Biochemist: What is the target, and where does our nanobody sit?

Structural biologist: It is a DUF2764 domain-containing protein from Clostridia, and the site is mostly helical, with adjoining loops. Every structure and outcome here is predicted, not measured.

Biochemist: The target sequence is: MASYYYLISSLPDLRTDGDMPFSYEEFLGMCQSNVSESKYEFLSNLTLSSDEGPLLKDWAAFYNNLMSELNYQRSMNLGRAYLKPYDKDSVLTQVIGTVLAAKNPLEAEKILLDYEFENLDSLVGLHTFDDVYLFGYAVKLKLLERQNCFVQEKGKKEFKRLFDQVQQRVYQL

The starting nanobody is: QLQLVESGGGLVQAGGSMRLSCAASRNVIIPYMGWHRQAPGKQRELVAKIFSRNPNYADSVKGRFTISRDNTKNTVYLQMNSLKVEDTAVYYCAARELGDYEPYWGQGTQVTVSS

A model of the two together, with the target as the first chain:
């Protein structure tokens, strides 16, 4: 297990209600001399859909389950059947219900972001100064990057695009 | 204010079993619930936590303790089997409401394991 004590000790805590401390590119610069070449490639190519690399199989499982719950509740709201199996979770059901009832897109994103950060904290668990912690940090940066893009574009267009992507997945599966 | 009420502690012989309960006072989204313990003269340590349906355990209790929750009652349970004298401590329930950074704590319940 690799140890990144000095790198991770230099990283400020990330908060859902705080600013990004630096860009993802700046984060990669800090990682480049501290991680193996293969780990750097995983970090360089990281997206919220990534499932290869430390922590990321578990993150992808969570993210897929989140999308399935969203698809289910959207289908029920439209009076349609949703028959794809997924791992039902009552807390996730409550969270997605609140997201869909949100009064505006910014509120909906905040609820999702809070839950995604909580999930990452749970996945990272008791890890410190290792690959799992570092990749959890990287995913948190990607989530904040998503939030910043959403805020900058503001309004219905970006929120509709996110929900259209969910609807497209439901009908193409 | 979210209030957490623990119950189920007491005296038990080594090798025995005990179940702790903790109920939250409000019907809110609580993604994280857990149990910590503090033995006399020691720092509080994590025993088990559960995020949604995903449990996590301290190494010292793996295979002996089980955390579970009943979301219809906003209640978390800790089933403690094969109890050892070193499990003697005050057990504290912890919960974090969605969007909060600091957990709420219960008053604690004493668990005493006699040899």
């Amino acid at each position: 297990m690799a140890s990144y004590y000095y790198l991770i000790s230099s990283l400020p805590d990330l908060r859902t209600d705080g600013d990004m401390p630096f860009s993802y590119e700046e984060f990669l610069g800090m990682c480049q001399s501290n991680v193996s070449e293969s780990k750097y490639e995983f970090l360089s190519n990281l997206t919220l859909s990534s499932d290869e690399g430390p922590l990321l199989k578990d993150w992808a499982a969570f993210y897929n389950n989140l999308m399935s719950e969203l698809n289910y509740q959207r289908s029920m709201n439209l009076g349609r059947a949703y028959l794809k199996p997924y791992d039902k979770d009552s807390v996730l059901t409550q969270v997605i219900g609140t997201v869909l009832a949100a009064k505006n897109p910014l509120e909906a994103e905040k609820i999702l972001l809070d839950y995604e950060f909580e999930n990452l904290d749970s996945l990272v668990g008791l890890h410190t100064f290792d690959d799992v912690y570092l990749f959890g940090y990287a995913v948190k940066l990607k989530l904040l990057e998503r939030q910043n893009c959403f805020v900058q574009e503001k309004g219905k267009k970006e929120f509709k695009r996110l929900f259209d992507q969910v609807q497209q997945r439901v009908y193409q599966l | 204010q979210l209030q957490l009420v623990e119950s189920g502690g007491g005296l038990v012989q080594a090798g025995g079993s005990m179940r702790l309960s903790c109920a939250a006072s409000r019907n809110v989204i609580i993604p994280y619930m857990g149990w910590h313990r503090q033995a006399p003269g020691k720092q509080r340590e994590l025993v088990a936590k559960i995020f949604s349906r995903n449990p996590n355990y301290a190494d010292s209790v793996k295979g002996r303790f089980t955390i579970s929750r009943d979301n219809t009652k906003n209640t978390v349970y800790l089933q403690m089997n094969s109890l050892k004298v070193e499990d003697t401590a005050v057990y504290y329930c912890a919960a974090r409401e969605l969007g909060d950074y600091e957990p709420y704590w219960g008053q604690g319940t004493q668990v005493t394991v006699s040899s």

Numbering is sequential along each chain, with no antibody scheme. What touches what?

Structural biologist: The binder's CDR1 rests Ile29 on target Gln94 and Val95. CDR2 lays Phe51 across target Tyr115, Glu118, Asn119 and Ser122, and CDR3 pairs Arg96 with that same Glu118.

Biochemist: Do isoleucine in place of Val28 and phenylalanine in place of Tyr32 make a stronger or weaker binder?

Structural biologist: Neither; predicted binding is about equal, so the starting design remains our baseline. In CDR1, Ile28 only grazes target Gln94. Phe32 gains packing against target Ser122, but binder Pro31 leaves target Tyr115, perhaps offsetting it.

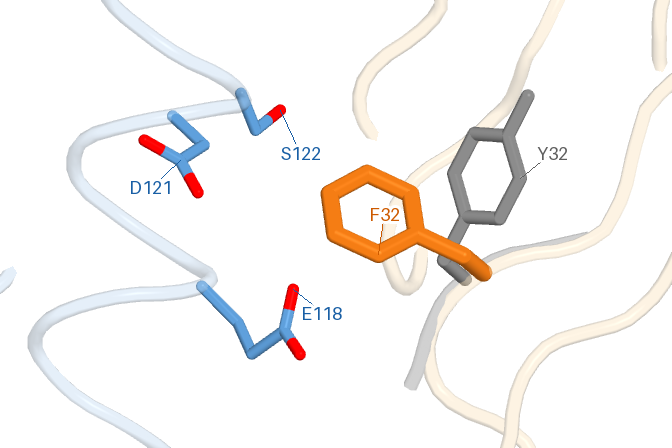
Phenylalanine (orange) in place of Tyr32 (gray), with target Glu118, Asp121 and Ser122 (blue). Throughout, dashed lines are the polar contacts of just the one model drawn; the text goes by what most predictions agree on, which may be fewer bonds.

Biochemist: What happens with phenylalanine in place of Arg96 and glutamate in place of Tyr101?

Structural biologist: Predicted binding deteriorates, and no reliable pose emerges. CDR3 gives up the arginine that salt-bridges target Glu118 and the tyrosine that touches target Arg15 and hydrogen-bonds to Thr16. Either loss could matter.

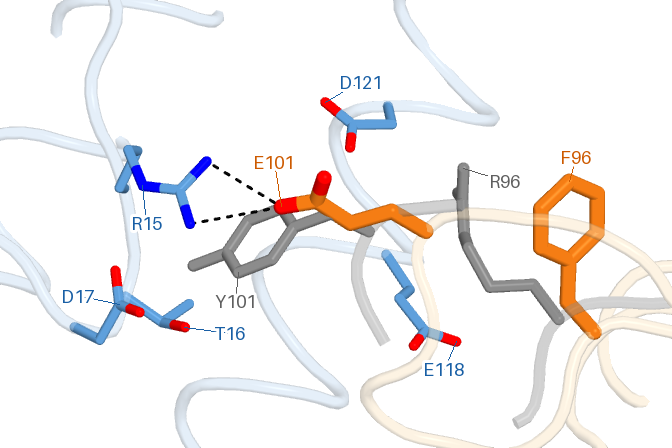
Phenylalanine and glutamate in place of Arg96 and Tyr101, with target Arg15, Thr16 and Glu118.

Biochemist: Is glutamate in place of Ile29, with glycine in place of Ser52, an improvement?

Structural biologist: No, a predicted step backward, with the binder's placement uncertain. A charge probably suits the patch at target Gln94 and Val95 poorly, and glycine lacks the hydroxyl that CDR2 offers target Tyr115.

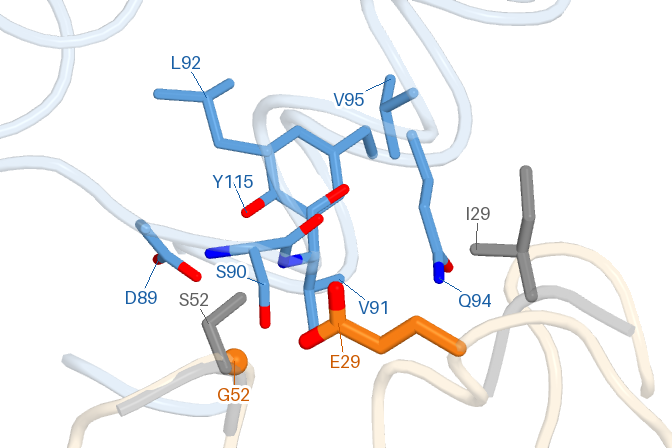
Glutamate and glycine in place of Ile29 and Ser52, overlaid on the earlier pose, with target Gln94, Val95 and Tyr115.

Biochemist: True or false: arginine in place of Asn54, with threonine in place of Tyr101, outperforms the baseline.

Structural biologist: True, as modelled, and both swaps carry forward. Where asparagine has no stable contact, the longer Arg54 reaches from CDR2 to hydrogen-bond with target Asn119 and Ser122 and lie against Ser122 and Leu123. That plausibly outweighs losing the tyrosine's contacts, which Thr101 doesn't replace.

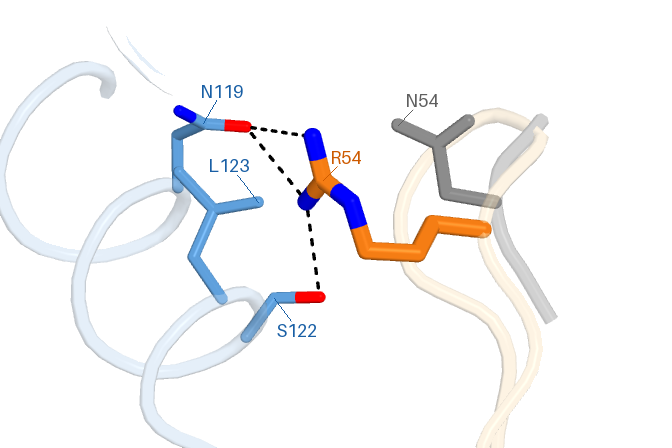
Arginine in place of Asn54, with target Asn119, Ser122 and Leu123.

Biochemist: Would leucine in place of Arg53 and arginine in place of Thr101 be a step backward?

Structural biologist: No, a predicted step forward, and the new baseline. The contacts don't readily explain it. Leu53 still touches target Asp89 but forfeits salt bridges to Asp87 and Asp89, while Arg101 has no consistent partner in this model. Binder Pro31 does gain packing with target Val91.

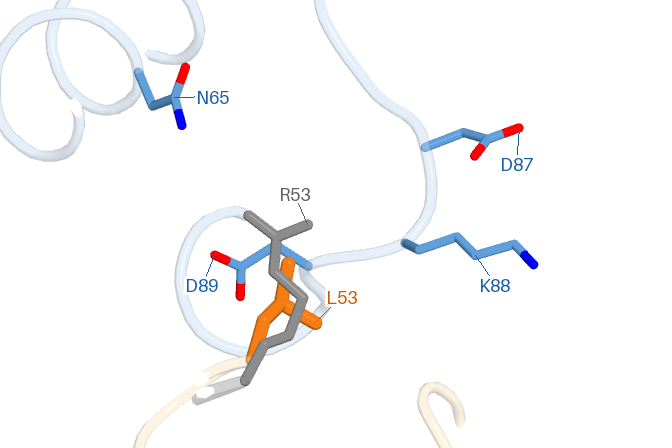
Leucine in place of Arg53, with target Asp87, Lys88 and Asp89.

Biochemist: Stronger or weaker with alanine in place of Pro31 and leucine in place of Arg54?

Structural biologist: Weaker, by prediction. Ala31 touches target Glu118 instead of Val91 and Tyr115. Leu54 fits against target Ser122 and Leu123, but its nonpolar side chain cannot supply arginine's hydrogen bonds. New bonds elsewhere apparently don't compensate.

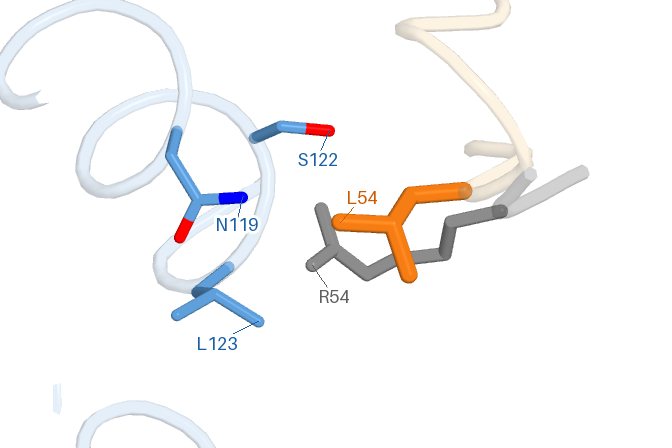
Leucine in place of Arg54, with target Asn119, Ser122 and Leu123.

Biochemist: What does histidine in place of Val28 do?

Structural biologist: Predicted binding improves greatly, making this the baseline. Like valine, histidine merely brushes target Gln94, so the effect may be indirect. Neighboring Ile29 trades target Val95 for Ser90 and gains a hydrogen bond from its backbone to Gln94. Framework Leu46 also meets target Leu126, although binder Ser52 and Asn71 each lose a hydrogen bond.

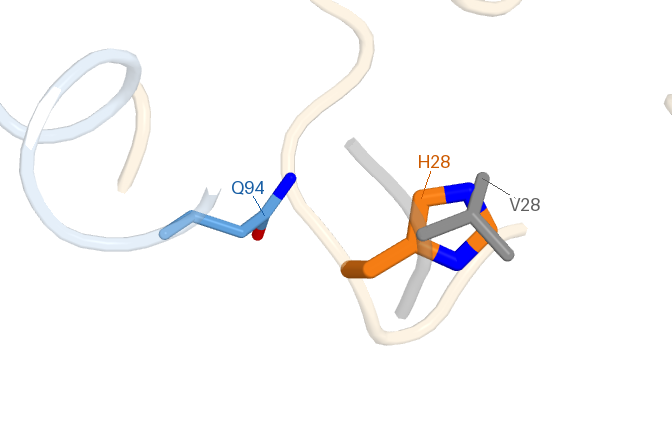
Histidine in place of Val28, with target Gln94.

Biochemist: Does glutamine in place of both His28 and Asn56 improve on that?

Structural biologist: No, it is a predicted setback. Gln28 still skims target Gln94. In CDR2, Asn56 hydrogen-bonds to the backbone of target Ser122, and Gln56 loses that bond, perhaps because its amide sits farther out.

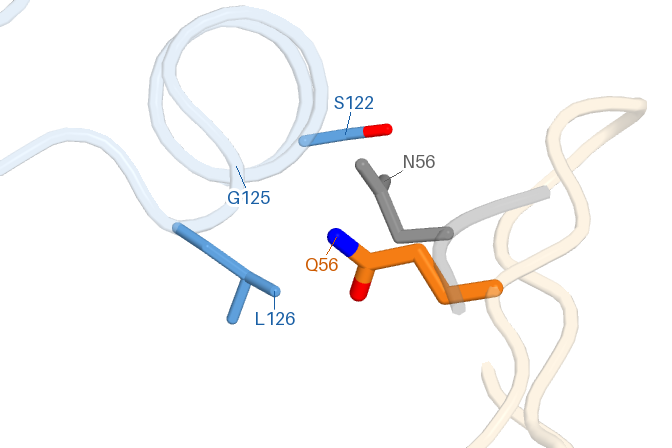
Glutamine in place of Asn56, with target Ser122, Gly125 and Leu126.

Biochemist: True or false: isoleucine in place of His28, with tyrosine in place of Arg101, beats the baseline.

Structural biologist: False; it is expected to underperform badly. Binder Ile29 returns to target Val95 and loses its backbone bond to Gln94. In the baseline, Arg101 salt-bridges target Asp17, despite the like charge of Arg15 nearby; tyrosine exchanges that bridge for packing against Arg15.

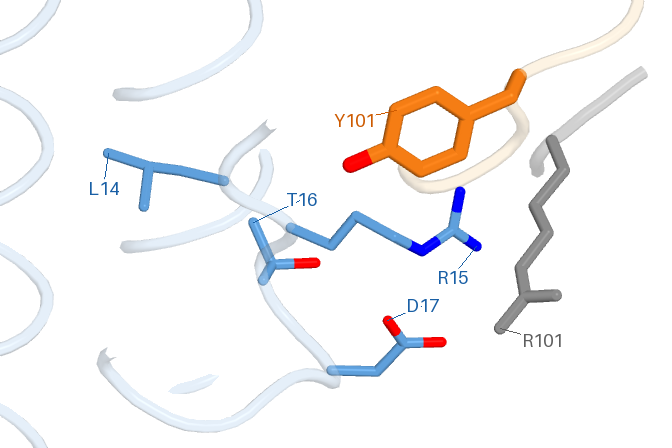
Tyrosine in place of Arg101, with target Arg15, Thr16 and Asp17.

Biochemist: Would lysine in place of Arg54 and tryptophan in place of Arg96 set the binder back?

Structural biologist: Yes, computed binding worsens sharply. Lys54 keeps the charge but hardly reaches target Asn119, Ser122 or Leu123, suggesting that arginine's broad hydrogen-bonding tip matters. Trp96 loses the salt bridge to target Glu118 and finds no lasting substitute.

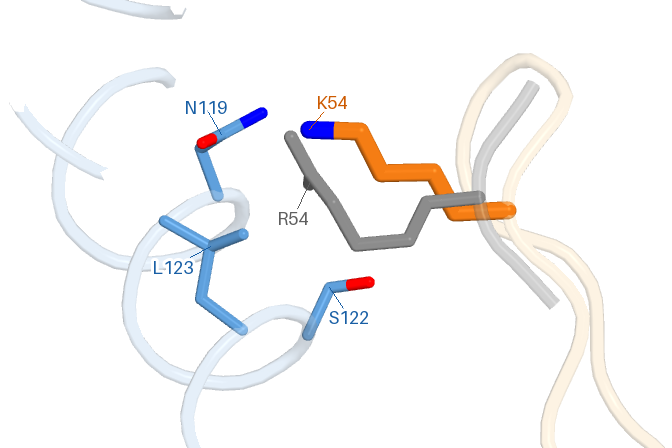
Lysine in place of Arg54, with target Asn119, Ser122 and Leu123.

Biochemist: Is the variant with proline in place of Phe51 stronger or weaker?

Structural biologist: Far weaker in the prediction. The aromatic ring spans target Tyr115, Glu118, Asn119 and Ser122, whereas proline keeps only Asn119. The pose shifts, and binder Arg54 lets go of target Ser122. Proline's constrained backbone may also distort CDR2.

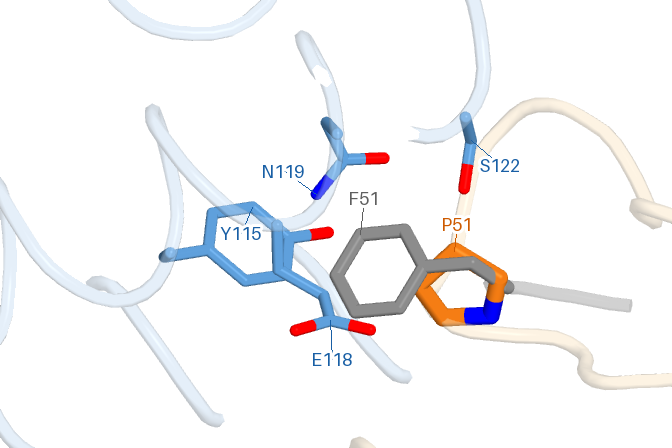
Proline in place of Phe51, with target Tyr115, Glu118, Asn119 and Ser122.

Biochemist: How does binding respond to arginine in place of Ile29 and asparagine in place of Arg54?

Structural biologist: It is predicted to deteriorate severely, leaving no trustworthy pose. Arg29 may be too long and charged for isoleucine's spot by target Ser90, and Asn54 is probably too short to reproduce arginine's contacts with target Ser122 and Leu123.

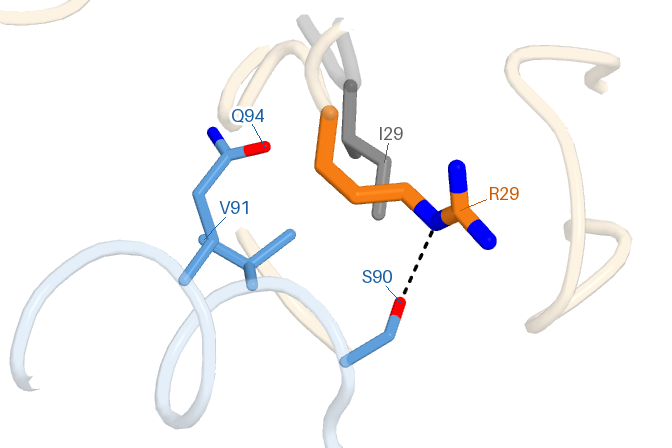
Arginine in place of Ile29, with target Ser90, Val91 and Gln94.

Biochemist: Is arginine in place of Leu98, with histidine in place of Arg101, an improvement?

Structural biologist: No, a large predicted step backward, without a dependable pose. CDR3's Leu98 nestles against target Asp114, Tyr115 and Glu118, so that spot may prefer nonpolar packing despite its acids. Histidine, being mostly neutral, probably also sacrifices the bridge to target Asp17.

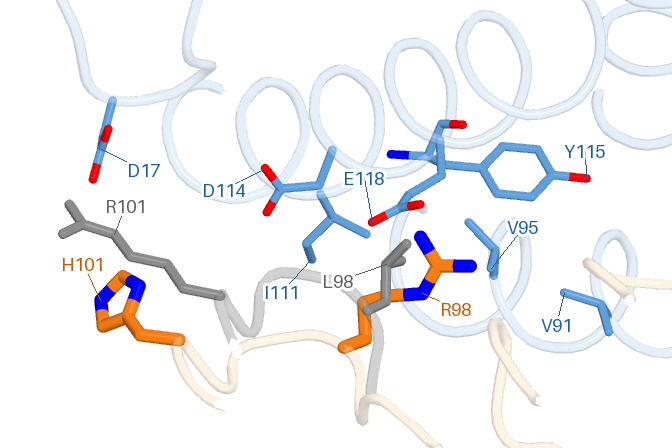
Arginine and histidine in place of Leu98 and Arg101, overlaid on the earlier pose, with target Asp17, Asp114, Tyr115 and Glu118.

Biochemist: True or false: histidine in place of Asn56, with tyrosine in place of Arg101, outperforms the baseline.

Structural biologist: False, it underperforms in the model. His56 preserves the bond to target Ser122's backbone, and Tyr101 touches target Arg15 and hydrogen-bonds to Thr16. The cost may lie in losing the bridge to target Asp17, or binder Leu46's contact with target Leu126.

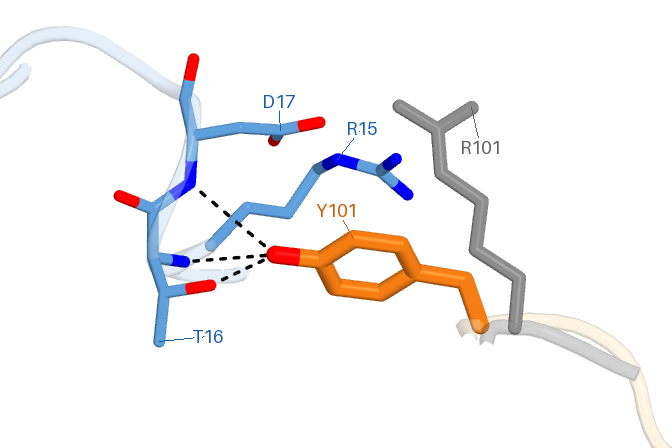
Tyrosine in place of Arg101, with target Arg15, Thr16 and Asp17.

Biochemist: Would asparagine in place of Ile29 and tyrosine in place of Asn56 be a step backward?

Structural biologist: Yes, predicted binding worsens greatly. Asn29 hydrogen-bonds to target Thr98 but abandons Ser90 and Gln94. Bulky Tyr56 loses the bond to target Ser122 and scarcely meets Leu126.

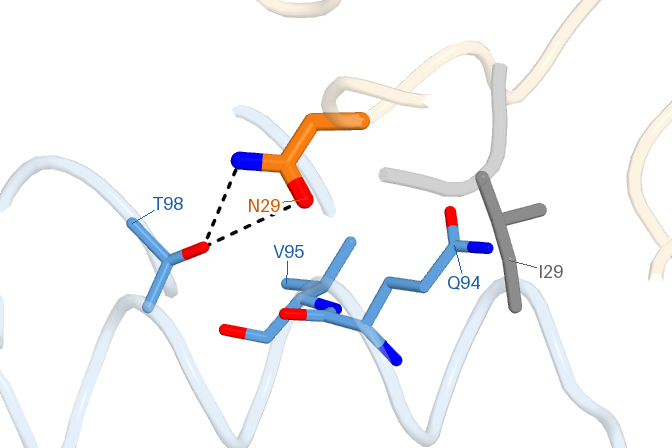
Asparagine in place of Ile29, with the old binder overlaid on the new pose, beside target Gln94, Val95 and Thr98.

Biochemist: Stronger or weaker with asparagine in place of Arg54 and serine in place of Asp100?

Structural biologist: Weaker, as computed. Asn54 still touches target Ser122 but loses the hydrogen bond there and the packing with Leu123. Neither residue at CDR3 position 100 steadily engages the target, so losing arginine seems the likelier cause.

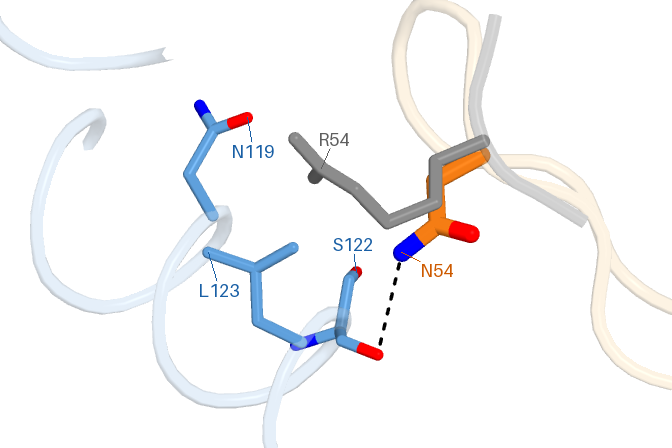
Asparagine in place of Arg54, with target Asn119, Ser122 and Leu123.

Biochemist: What happens with leucine in place of Phe51 and lysine in place of Leu53?

Structural biologist: Predicted binding improves, and both swaps stay. Leu51 retains only target Glu118 and Asn119, and Lys53 has no settled contact. However, binder Tyr32 now hydrogen-bonds to target Asp114 and packs against it and Glu118, while binder Leu98 leaves target Asp114 and Tyr115. A smaller residue 51 may make room for Tyr32, but proline also brings it to target Asp114, so that alone cannot explain the gain.

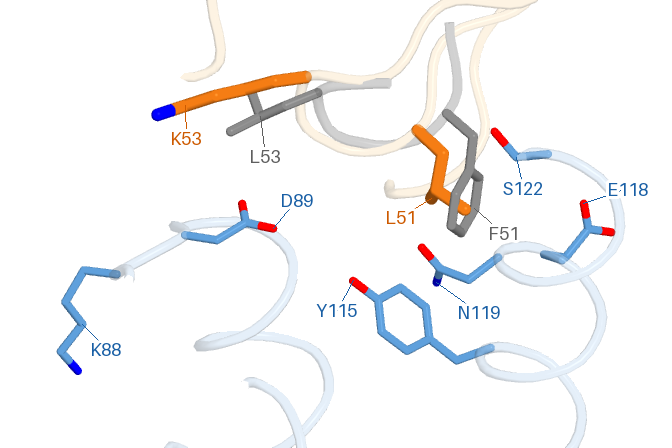
Leucine and lysine in place of Phe51 and Leu53, with target Asp89, Tyr115, Glu118 and Asn119.

Biochemist: Which design is best overall?

Structural biologist: That variant, predicted to bind far better than the start, with a confidently modelled interface. It carries His28, Leu51, Lys53, Arg54 and Arg101.

Its sequence is: QLQLVESGGGLVQAGGSMRLSCAASRNHIIPYMGWHRQAPGKQRELVAKILSKRPNYADSVKGRFTISRDNTKNTVYLQMNSLKVEDTAVYYCAARELGDREPYWGQGTQVTVSS

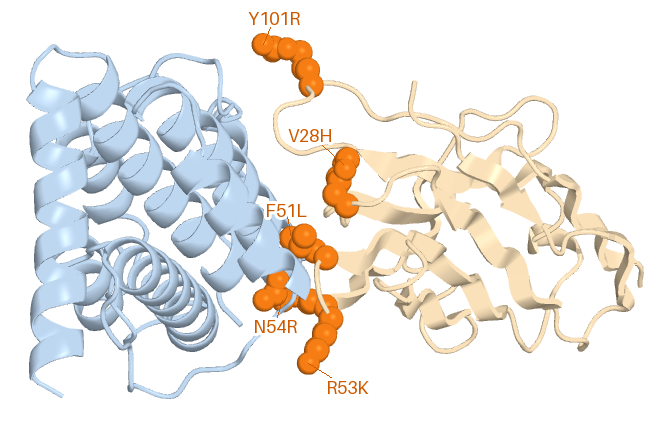
The final complex, with the target pale blue, the binder pale orange and changed side chains as orange spheres.

Biochemist: So what does this target want from a binder?

Structural biologist: The predictions favor arginine at binder position 54 for target Asn119, Ser122 and Leu123, at 96 for target Asp114 and Glu118, and at 101 for target Asp17. They favor nonpolar packing from Ile29 against target Ser90 and Gln94, Leu51 against target Glu118 and Asn119, and Leu98 against target Val95, Thr98 and Ile111. The binder's Tyr32, Ser52, Asn56 and Asn71 supply hydrogen bonds, and His28 helps greatly despite minimal contact.

They disfavor proline at binder position 51. Less certainly, since these swaps come in pairs, they argue against charged or polar residues at 29, arginine at 98, larger side chains at 56, and replacing any of those three arginines.